The target is a Restriction endonuclease type IV Mrr domain-containing protein from unclassified Archaea.

Target sequence: MGSAIINPLKSGKNYSLMELLAKLENCDWKDFEQIISEVFETHNYKSFWNVNLTINGKRRQFDVVSVKNAKHLLIECKKWGNKKSRLSALRNAAVKHKEKCGFYKEFVNQDVLPVIIIYNDECVKELENVYVVPLNKLNDFILGLP

Starting binder sequence: MKADLDAKIFQIIVKLFSVEEYIAKLEAIIEKLSSSSSDKEKYKKYKYYLKLKKKVRKKLQKRLKKYEKLQNQ

Modelled complex:
């Protein structure tokens, strides 16, 4: 497991976008990242989940990496259970994610968009130049991307 | 050393996807130009670009196979 390998996509069953969005509302935390990746695949992104890379001698893990048109969305999934996210915890997560994405950007030398997906809408769209996207707005967020 | 292979393999995979996207765009342009007989110079130009991109794809595919072999050793 600890390799940055193409995750097996499958299950042999292709879910529609609407089925995937419904699954996100009721999924186990361990399936969350895979389902997010599949949502992006329905939008013609090439997506990977649980990506482990050694960058500058340090091992970095990315929940989801989605690529389209030479732009890389680096996605951190915050599964706070059913609890409301505190702004300070979310800001700390954004700072850490932004730093990690900086190492990735230097490595691939292509456009990178840092994103945090959260369960509940905290009425915040961006922190520390990291997009903050609640599940109920995920599809609209993806459709608004170039 | 093996950890470096992970990052190199990932980088090749995402580059291959980007090259495939570009090849598809070139093929669409060429198809539109082939239905219009008035722009033969553009048609030849894009056919040449497509040929170059297919060579890049082939080099990346070969490099990926080599790294995957090294990873499995």
């Amino acid at each position: 497991m600890g390799s940055a390998i193409i995750n097996p996509l499958k299950s042999g069953k292709n879910y529609s976008l609407m089925e995937l969005l419904a699954k996100l509302e009721n999924c186990d935390w361990k399936d969350f990242e895979q389902i997010i990746s599949e949502v992006f695949e329905t939008h013609n992104y090439k997506s990977f989940w649980n990506v482990n890379l050694t960058i500058n001698g340090k091992r970095r893990q990315f929940d989801v990496v989605s690529v389209k048109n030479a732009k890389h969305l680096l996605i951190e999934c915050k599964k706070w259970g059913n609890k409301k996210s505190r702004l300070s915890a979310l800001r700390n997560a954004a700072v850490k994610h932004k730093e990690k994405c900086g190492f990735y950007k230097e490595f691939v030398n292509q456009d990178v968009l840092p994103v945090i997906i959260i369960y509940n809408d905290e009425c915040v769209k961006e922190l520390e130049n990291v997009y903050v996207v609640p599940l109920n707005k995920l599809n609209d967020f993806i459709l608004g991307l170039p | 050393m093996k950890a470096d292979l992970d990052a190199k393999i990932f980088q090749i995979i995402v580059k291959l996807f980007s090259v495939e996207e570009y090849i598809a765009k070139l093929e669409a342009i060429i198809e539109k130009l082939s239905s219009s007989s008035s722009d033969k110079e553009k048609y030849k130009k894009y056919k040449y670009y497509l040929k170059l991109k297919k060579k890049v794809r082939k080099k990346l595919q070969k490099r990926l196979k080599k790294y995957e072999k090294l990873q499995n050793q």

All structures and outcomes here are computed predictions, with no binding measurements behind them.

## Mutant 1: S18T

S18T is expected to enhance affinity and becomes the baseline. On the binder's first helix, serine and threonine both just graze target A70, while binder V14 gains contact with target V67. The added methyl may help seat the helix, though its own contacts do not explain the gain.

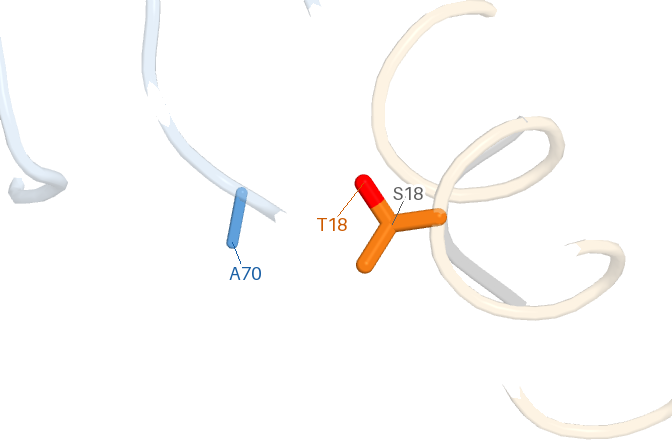
S18T near target A70, with the old side chain gray, the new one orange and target residues blue. The close-ups each come from a single predicted structure, whose polar contacts are dashed; only those that persist from model to model count as bonds in the text.

## Mutant 2: A3P/D4P/A7F/I13A

A3P/D4P/A7F/I13A ranks far lower, with no reliable docking. In the baseline, binder A3 and D4 brush target T54, A7 lies against target F107, and I13 against target F48. Prolines could distort the helix, phenylalanine could crowd F107, and alanine offers F48 less surface, but these effects cannot be separated.

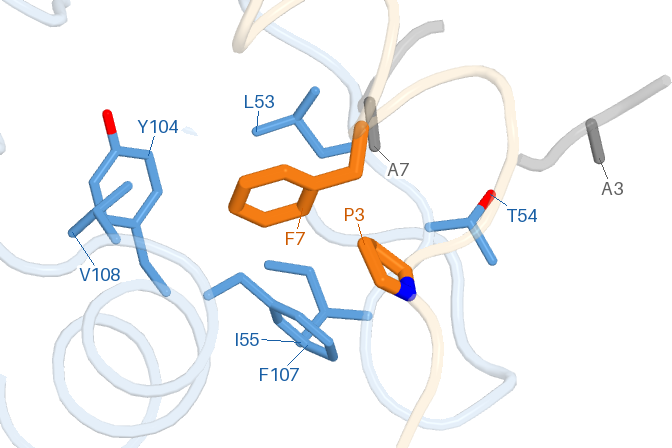
A7F and A3P with target L53, T54, Y104 and F107.

## Mutant 3: I9V/F10M/I13F/E21D

I9V/F10M/I13F/E21D is predicted to destabilize the complex severely, leaving the binder's placement uncertain. Binder I9 has no lasting contact, but F10 fills a hydrophobic patch around target F48, V51, L53, V65 and Y104, and E21 hydrogen-bonds to the backbone of target N69. Losing the F10 ring, enlarging I13 or shortening E21 could each contribute.

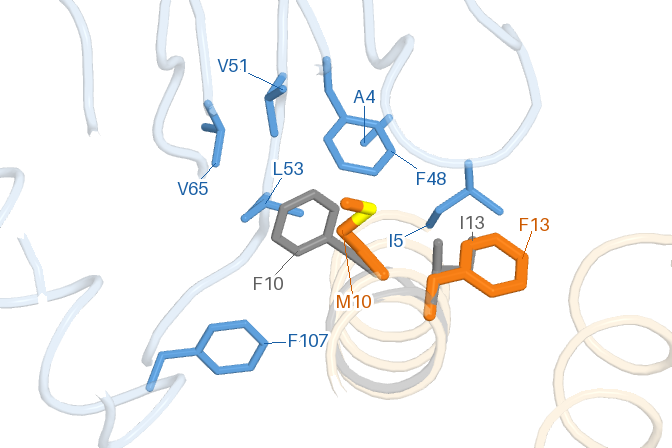
F10M and I13F, overlaid on the baseline pose, with target F48, V51, L53 and V65.

## Mutant 4: Q11D/F17T/T18E/K25P

With Q11D/F17T/T18E/K25P, the modelled interaction gets much weaker and no dependable pose emerges. Binder Q11 and K25 had hydrogen-bonded to the target's F107 backbone and N69, respectively, while F17 covered target K46 and V67. Aspartate and proline cannot replace those side-chain donors, and threonine covers less than a ring. Any of these, or the new charge near target A70, may be responsible.

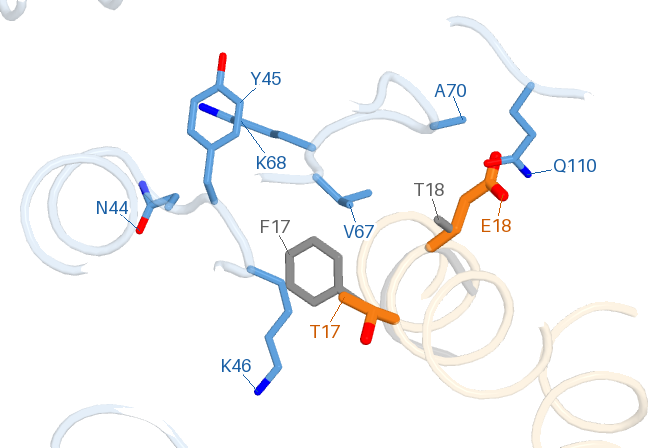
F17T and T18E, overlaid on the baseline pose, with target K46, V67 and A70.

## Mutant 5: A3Y/I9Y/V14F/T18L

The predicted effect of A3Y/I9Y/V14F/T18L is strongly negative, and the binder finds no convincing position. Every change adds bulk. Crowding seems likeliest at binder V14, which already fits against target F48, V67 and H72, although that change is not tested alone.

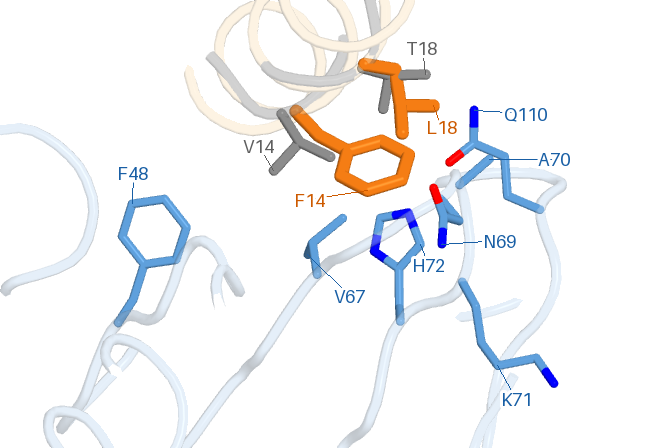
V14F and T18L, overlaid on the baseline pose, with target F48, V67, A70 and H72.

## Mutant 6: F10L

F10L is expected to reduce affinity sharply, and by itself removes any trustworthy pose. The binder's phenylalanine spans target I5, F48, V51, L53, V65 and Y104. Leucine is also hydrophobic, so this patch probably needs the size and flat face of the ring.

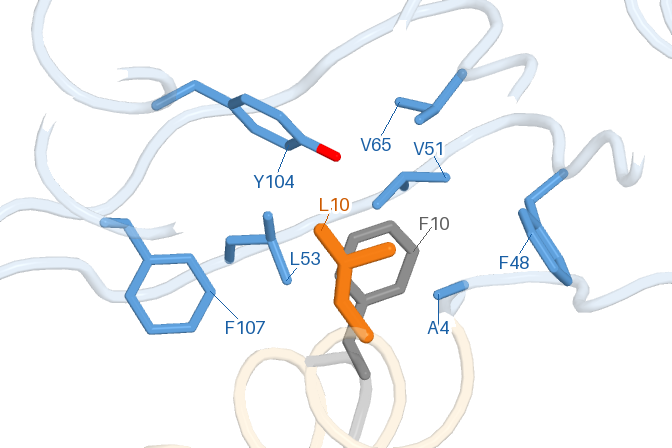
F10L with target F48, V51, L53, V65 and Y104.

## Mutant 7: A7V/E21Q

A7V/E21Q ranks much lower and fails to dock reliably. Binder A7 sits against target F107, where a branched side chain may not fit. Binder E21 lies along target K68 and bonds to the N69 backbone; glutamine could keep that bond but lacks a charge to complement the lysine. Either change could account for the drop.

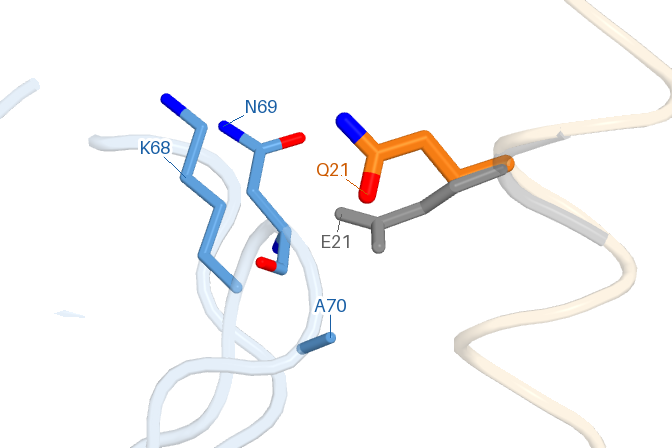
E21Q, overlaid on the baseline pose, with target K68, N69 and A70.

## Mutant 8: I13T/E21D

For I13T/E21D, the predicted effect is again strongly negative, with the binding mode unresolved. Threonine offers target F48 less nonpolar surface, while aspartate keeps its charge but may fall short of the target's N69 backbone. The pair does not reveal which matters more.

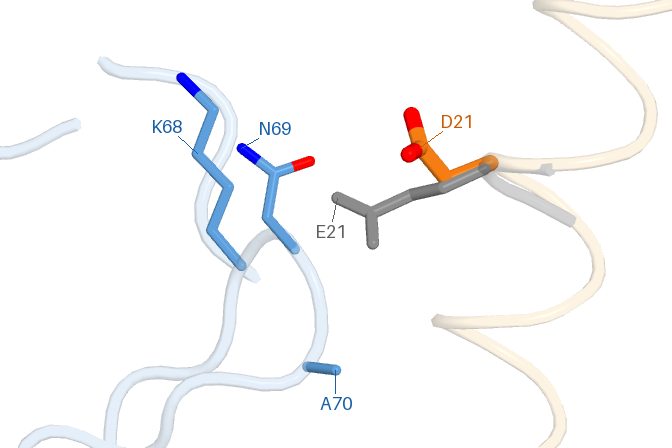
E21D, overlaid on the baseline pose, with target K68, N69 and A70.

## Mutant 9: D6E/I13R/K15M/I23K

D6E/I13R/K15M/I23K is predicted to destabilize the complex greatly, and no credible pose remains. Binder D6 had formed a salt bridge with target R59, while K15 and I23 had no consistent target partners. Glutamate preserves the acid, so the charged arginine beside target F48 is a likelier, though unproven, cause.

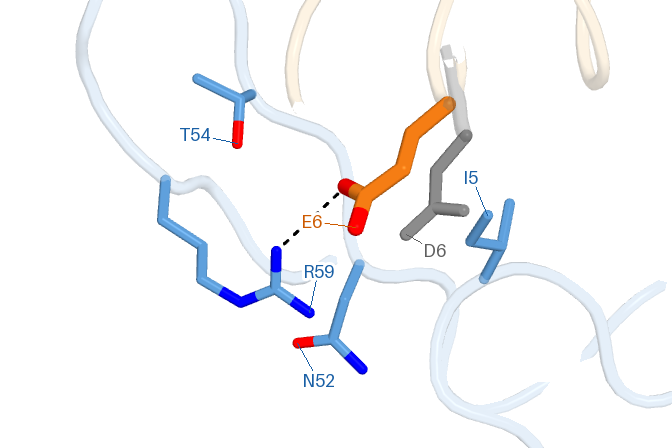
D6E with target I5, N52, T54 and R59.

## Mutant 10: A3L/I9P

A3L/I9P ranks lower, and the binder shifts. Where alanine skimmed target T54, leucine meets target F48 and V51 and makes a backbone hydrogen bond with N52. Binder M1 and K2 now reach target W49, while F10 loses target I5. Position 9 stays off the interface, but proline may disrupt the helix just before F10, outweighing the new contacts.

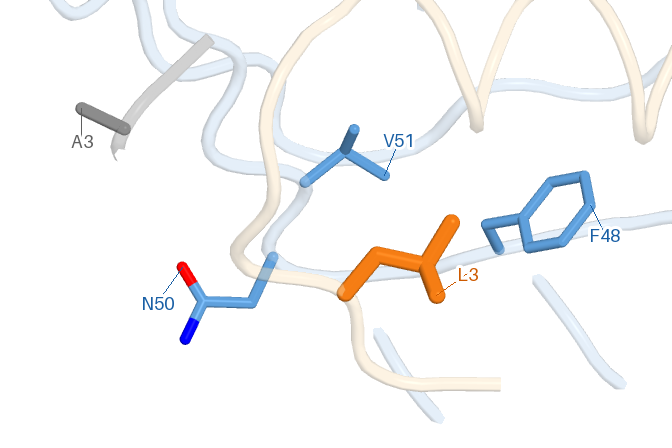
A3L, with the old binder overlaid on the new pose, beside target F48, N50 and V51.

## Mutant 11: Q11R

Q11R is predicted to stabilize the complex and joins S18T in the baseline. Like glutamine, arginine rests on target F107 and hydrogen-bonds to its backbone. Binder A3 gains contact with target T54, while F10 loses target I5. A long cationic donor may suit the backbone carbonyl at this target helix's end, but the contacts alone do not explain the gain.

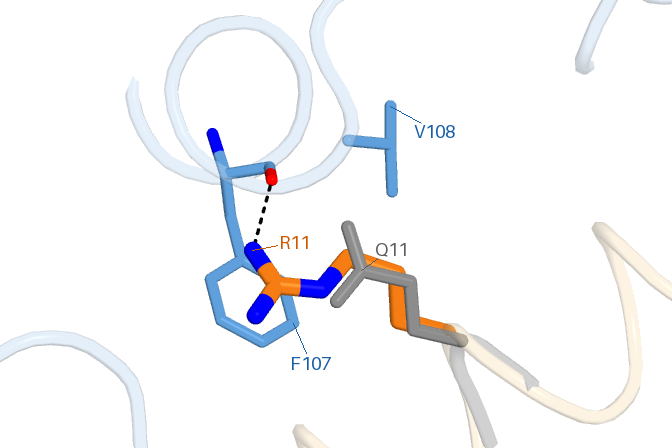
Q11R with target F107 and V108.

## Mutant 12: R11A

The modelled interaction gets weaker with R11A, so arginine stays. Alanine still touches target F107 but loses the backbone hydrogen bond, and a regained salt bridge between binder D6 and target R59 does not compensate. This suggests that position 11 benefits from a donor with some reach.

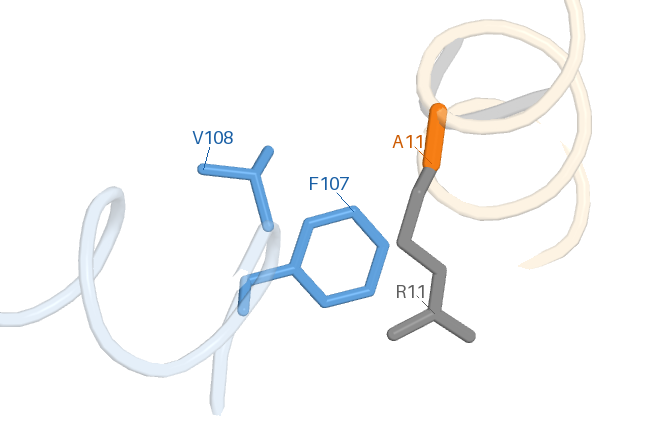
R11A with target F107 and V108.

## Mutant 13: D4E/D6E

D4E/D6E ranks higher, and both changes are carried forward. Binder D4 only grazed target T54, whereas E4 lies against it and hydrogen-bonds to the backbone of target G57. E6 keeps contact with target I5 but gives up L53 and a bond to the T54 backbone, while binder I13 picks up target I6. The longer reach of E4 is a plausible source of the gain, though it is not isolated.

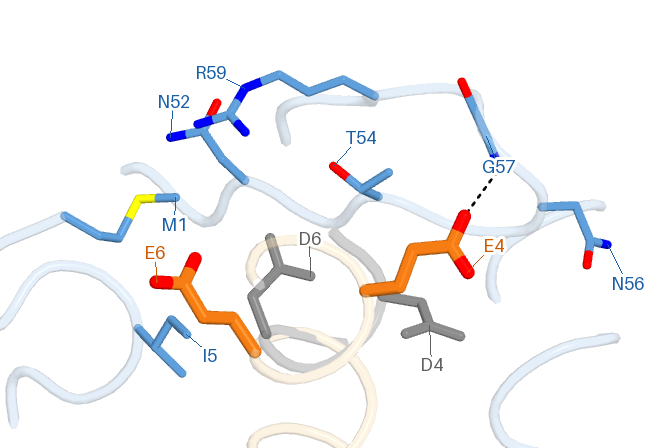
D4E and D6E with target I5, T54, N56 and G57.

## Mutant 14: I13E

I13E is expected to reduce affinity and is dropped. The binder's isoleucine nestles against target I6 and F48, whereas glutamate makes only glancing contact with them. These nonpolar partners probably favor a branched hydrocarbon over a carboxylate that needs water around it.

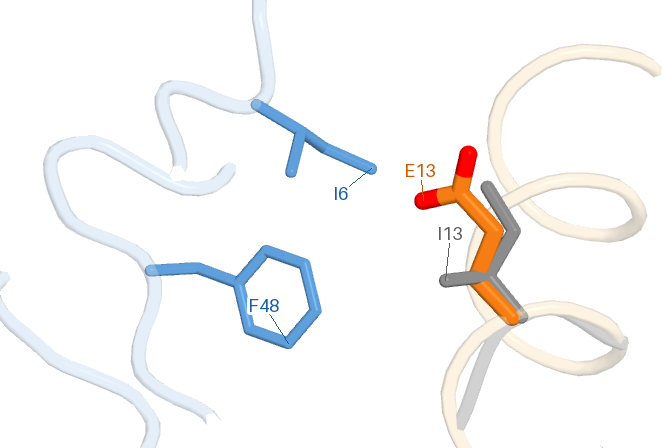
I13E with target I6 and F48.

## Mutant 15: E6M/K8L/F10V/F17Y

With E6M/K8L/F10V/F17Y, the modelled interaction becomes far weaker and the pose unreliable. Binder E6 had contacted target I5, K8 had brushed target F107, and F17 had covered target K46 and V67. Valine is even smaller than the leucine tried at position 10, so underfilling that patch could suffice, leaving the other changes unjudged.

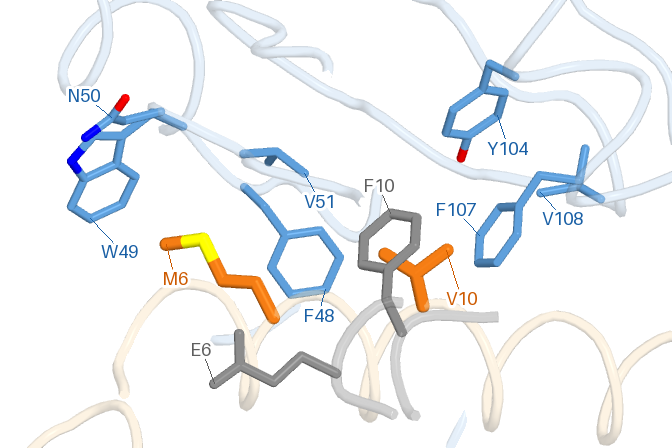
F10V and E6M with target F48, V51, Y104 and F107.

## Mutant 16: V14T/K15Y/K25Q/Q71L

The predicted effect of V14T/K15Y/K25Q/Q71L is positive, and the whole set enters the baseline. Threonine, shaped like valine, keeps the contacts with target F48, V67 and H72. Binder K15 only skirted target V108 and Q110, but tyrosine hydrogen-bonds to the V108 backbone and leans on Q110. Binder Q25 loses lysine's bond to target N69, and position 71, on the second helix, stays off the interface. The new tyrosine contacts may explain the gain, but no mutant tests them separately.

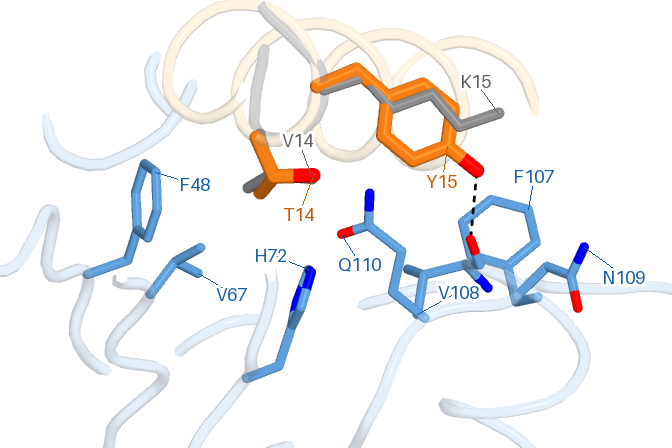
V14T and K15Y with target F48, V67, H72, V108 and Q110.

## Mutant 17: I13R/F17R

I13R/F17R ranks far below the baseline, without a well-defined pose. It replaces the binder's hydrophobic contacts with target F48, K46 and V67 by two positive side chains. Poorer packing and repulsion from K46 are both plausible causes.

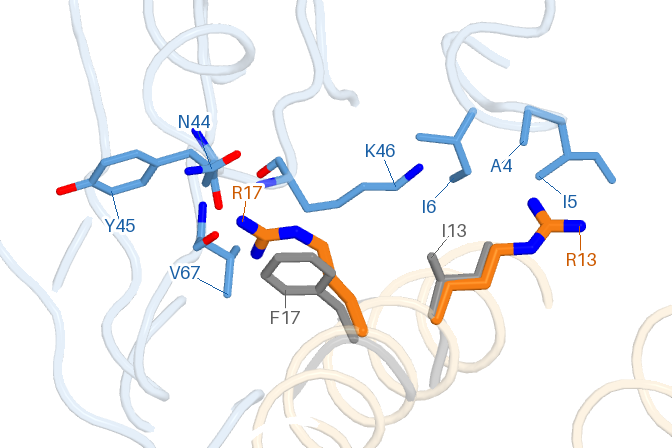
I13R and F17R, overlaid on the baseline pose, with target I6, K46 and V67.

## What the predictions favor

The best design is mutant 16, which carries D4E/D6E/Q11R/V14T/K15Y/S18T/K25Q/Q71L. It ranks far above the start and has a confidently predicted interface.

Final binder sequence: MKAELEAKIFRIITYLFTVEEYIAQLEAIIEKLSSSSSDKEKYKKYKYYLKLKKKVRKKLQKRLKKYEKLLNQ

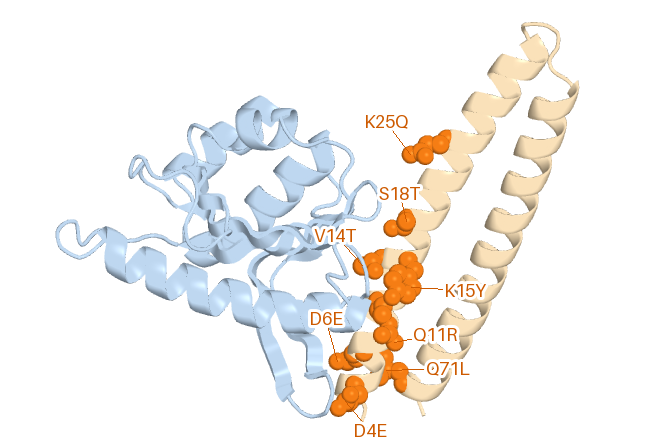
The final complex, with the target pale blue, the binder pale orange and side chains that differ from the start as orange spheres.

The predictions favor a helix with a hydrophobic center facing the target's strands. Binder F10 is the clearest requirement, covering target F48, V51, L53, V65 and Y104. Position 13 favors isoleucine against target F48, and position 14 accepts valine or threonine. Small A7 beside target F107 and aromatic F17 over target K46 and V67 are worth keeping, although their replacements are only tested in combination.

Around that center, the predictions favor side chains that reach the target's backbone: binder R11 to F107, Y15 to V108, E4 to N56 and G57, E6 to M1, and E21 to N69. Only position 11 among these is tested alone. Threonine is preferred to serine at binder position 18, next to target A70.

Avoid shrinking binder F10 or placing a charge at position 13. On the weaker evidence of combined changes, also avoid prolines in the first helix, extra bulk at positions 7 and 14, and shortening or neutralizing E21.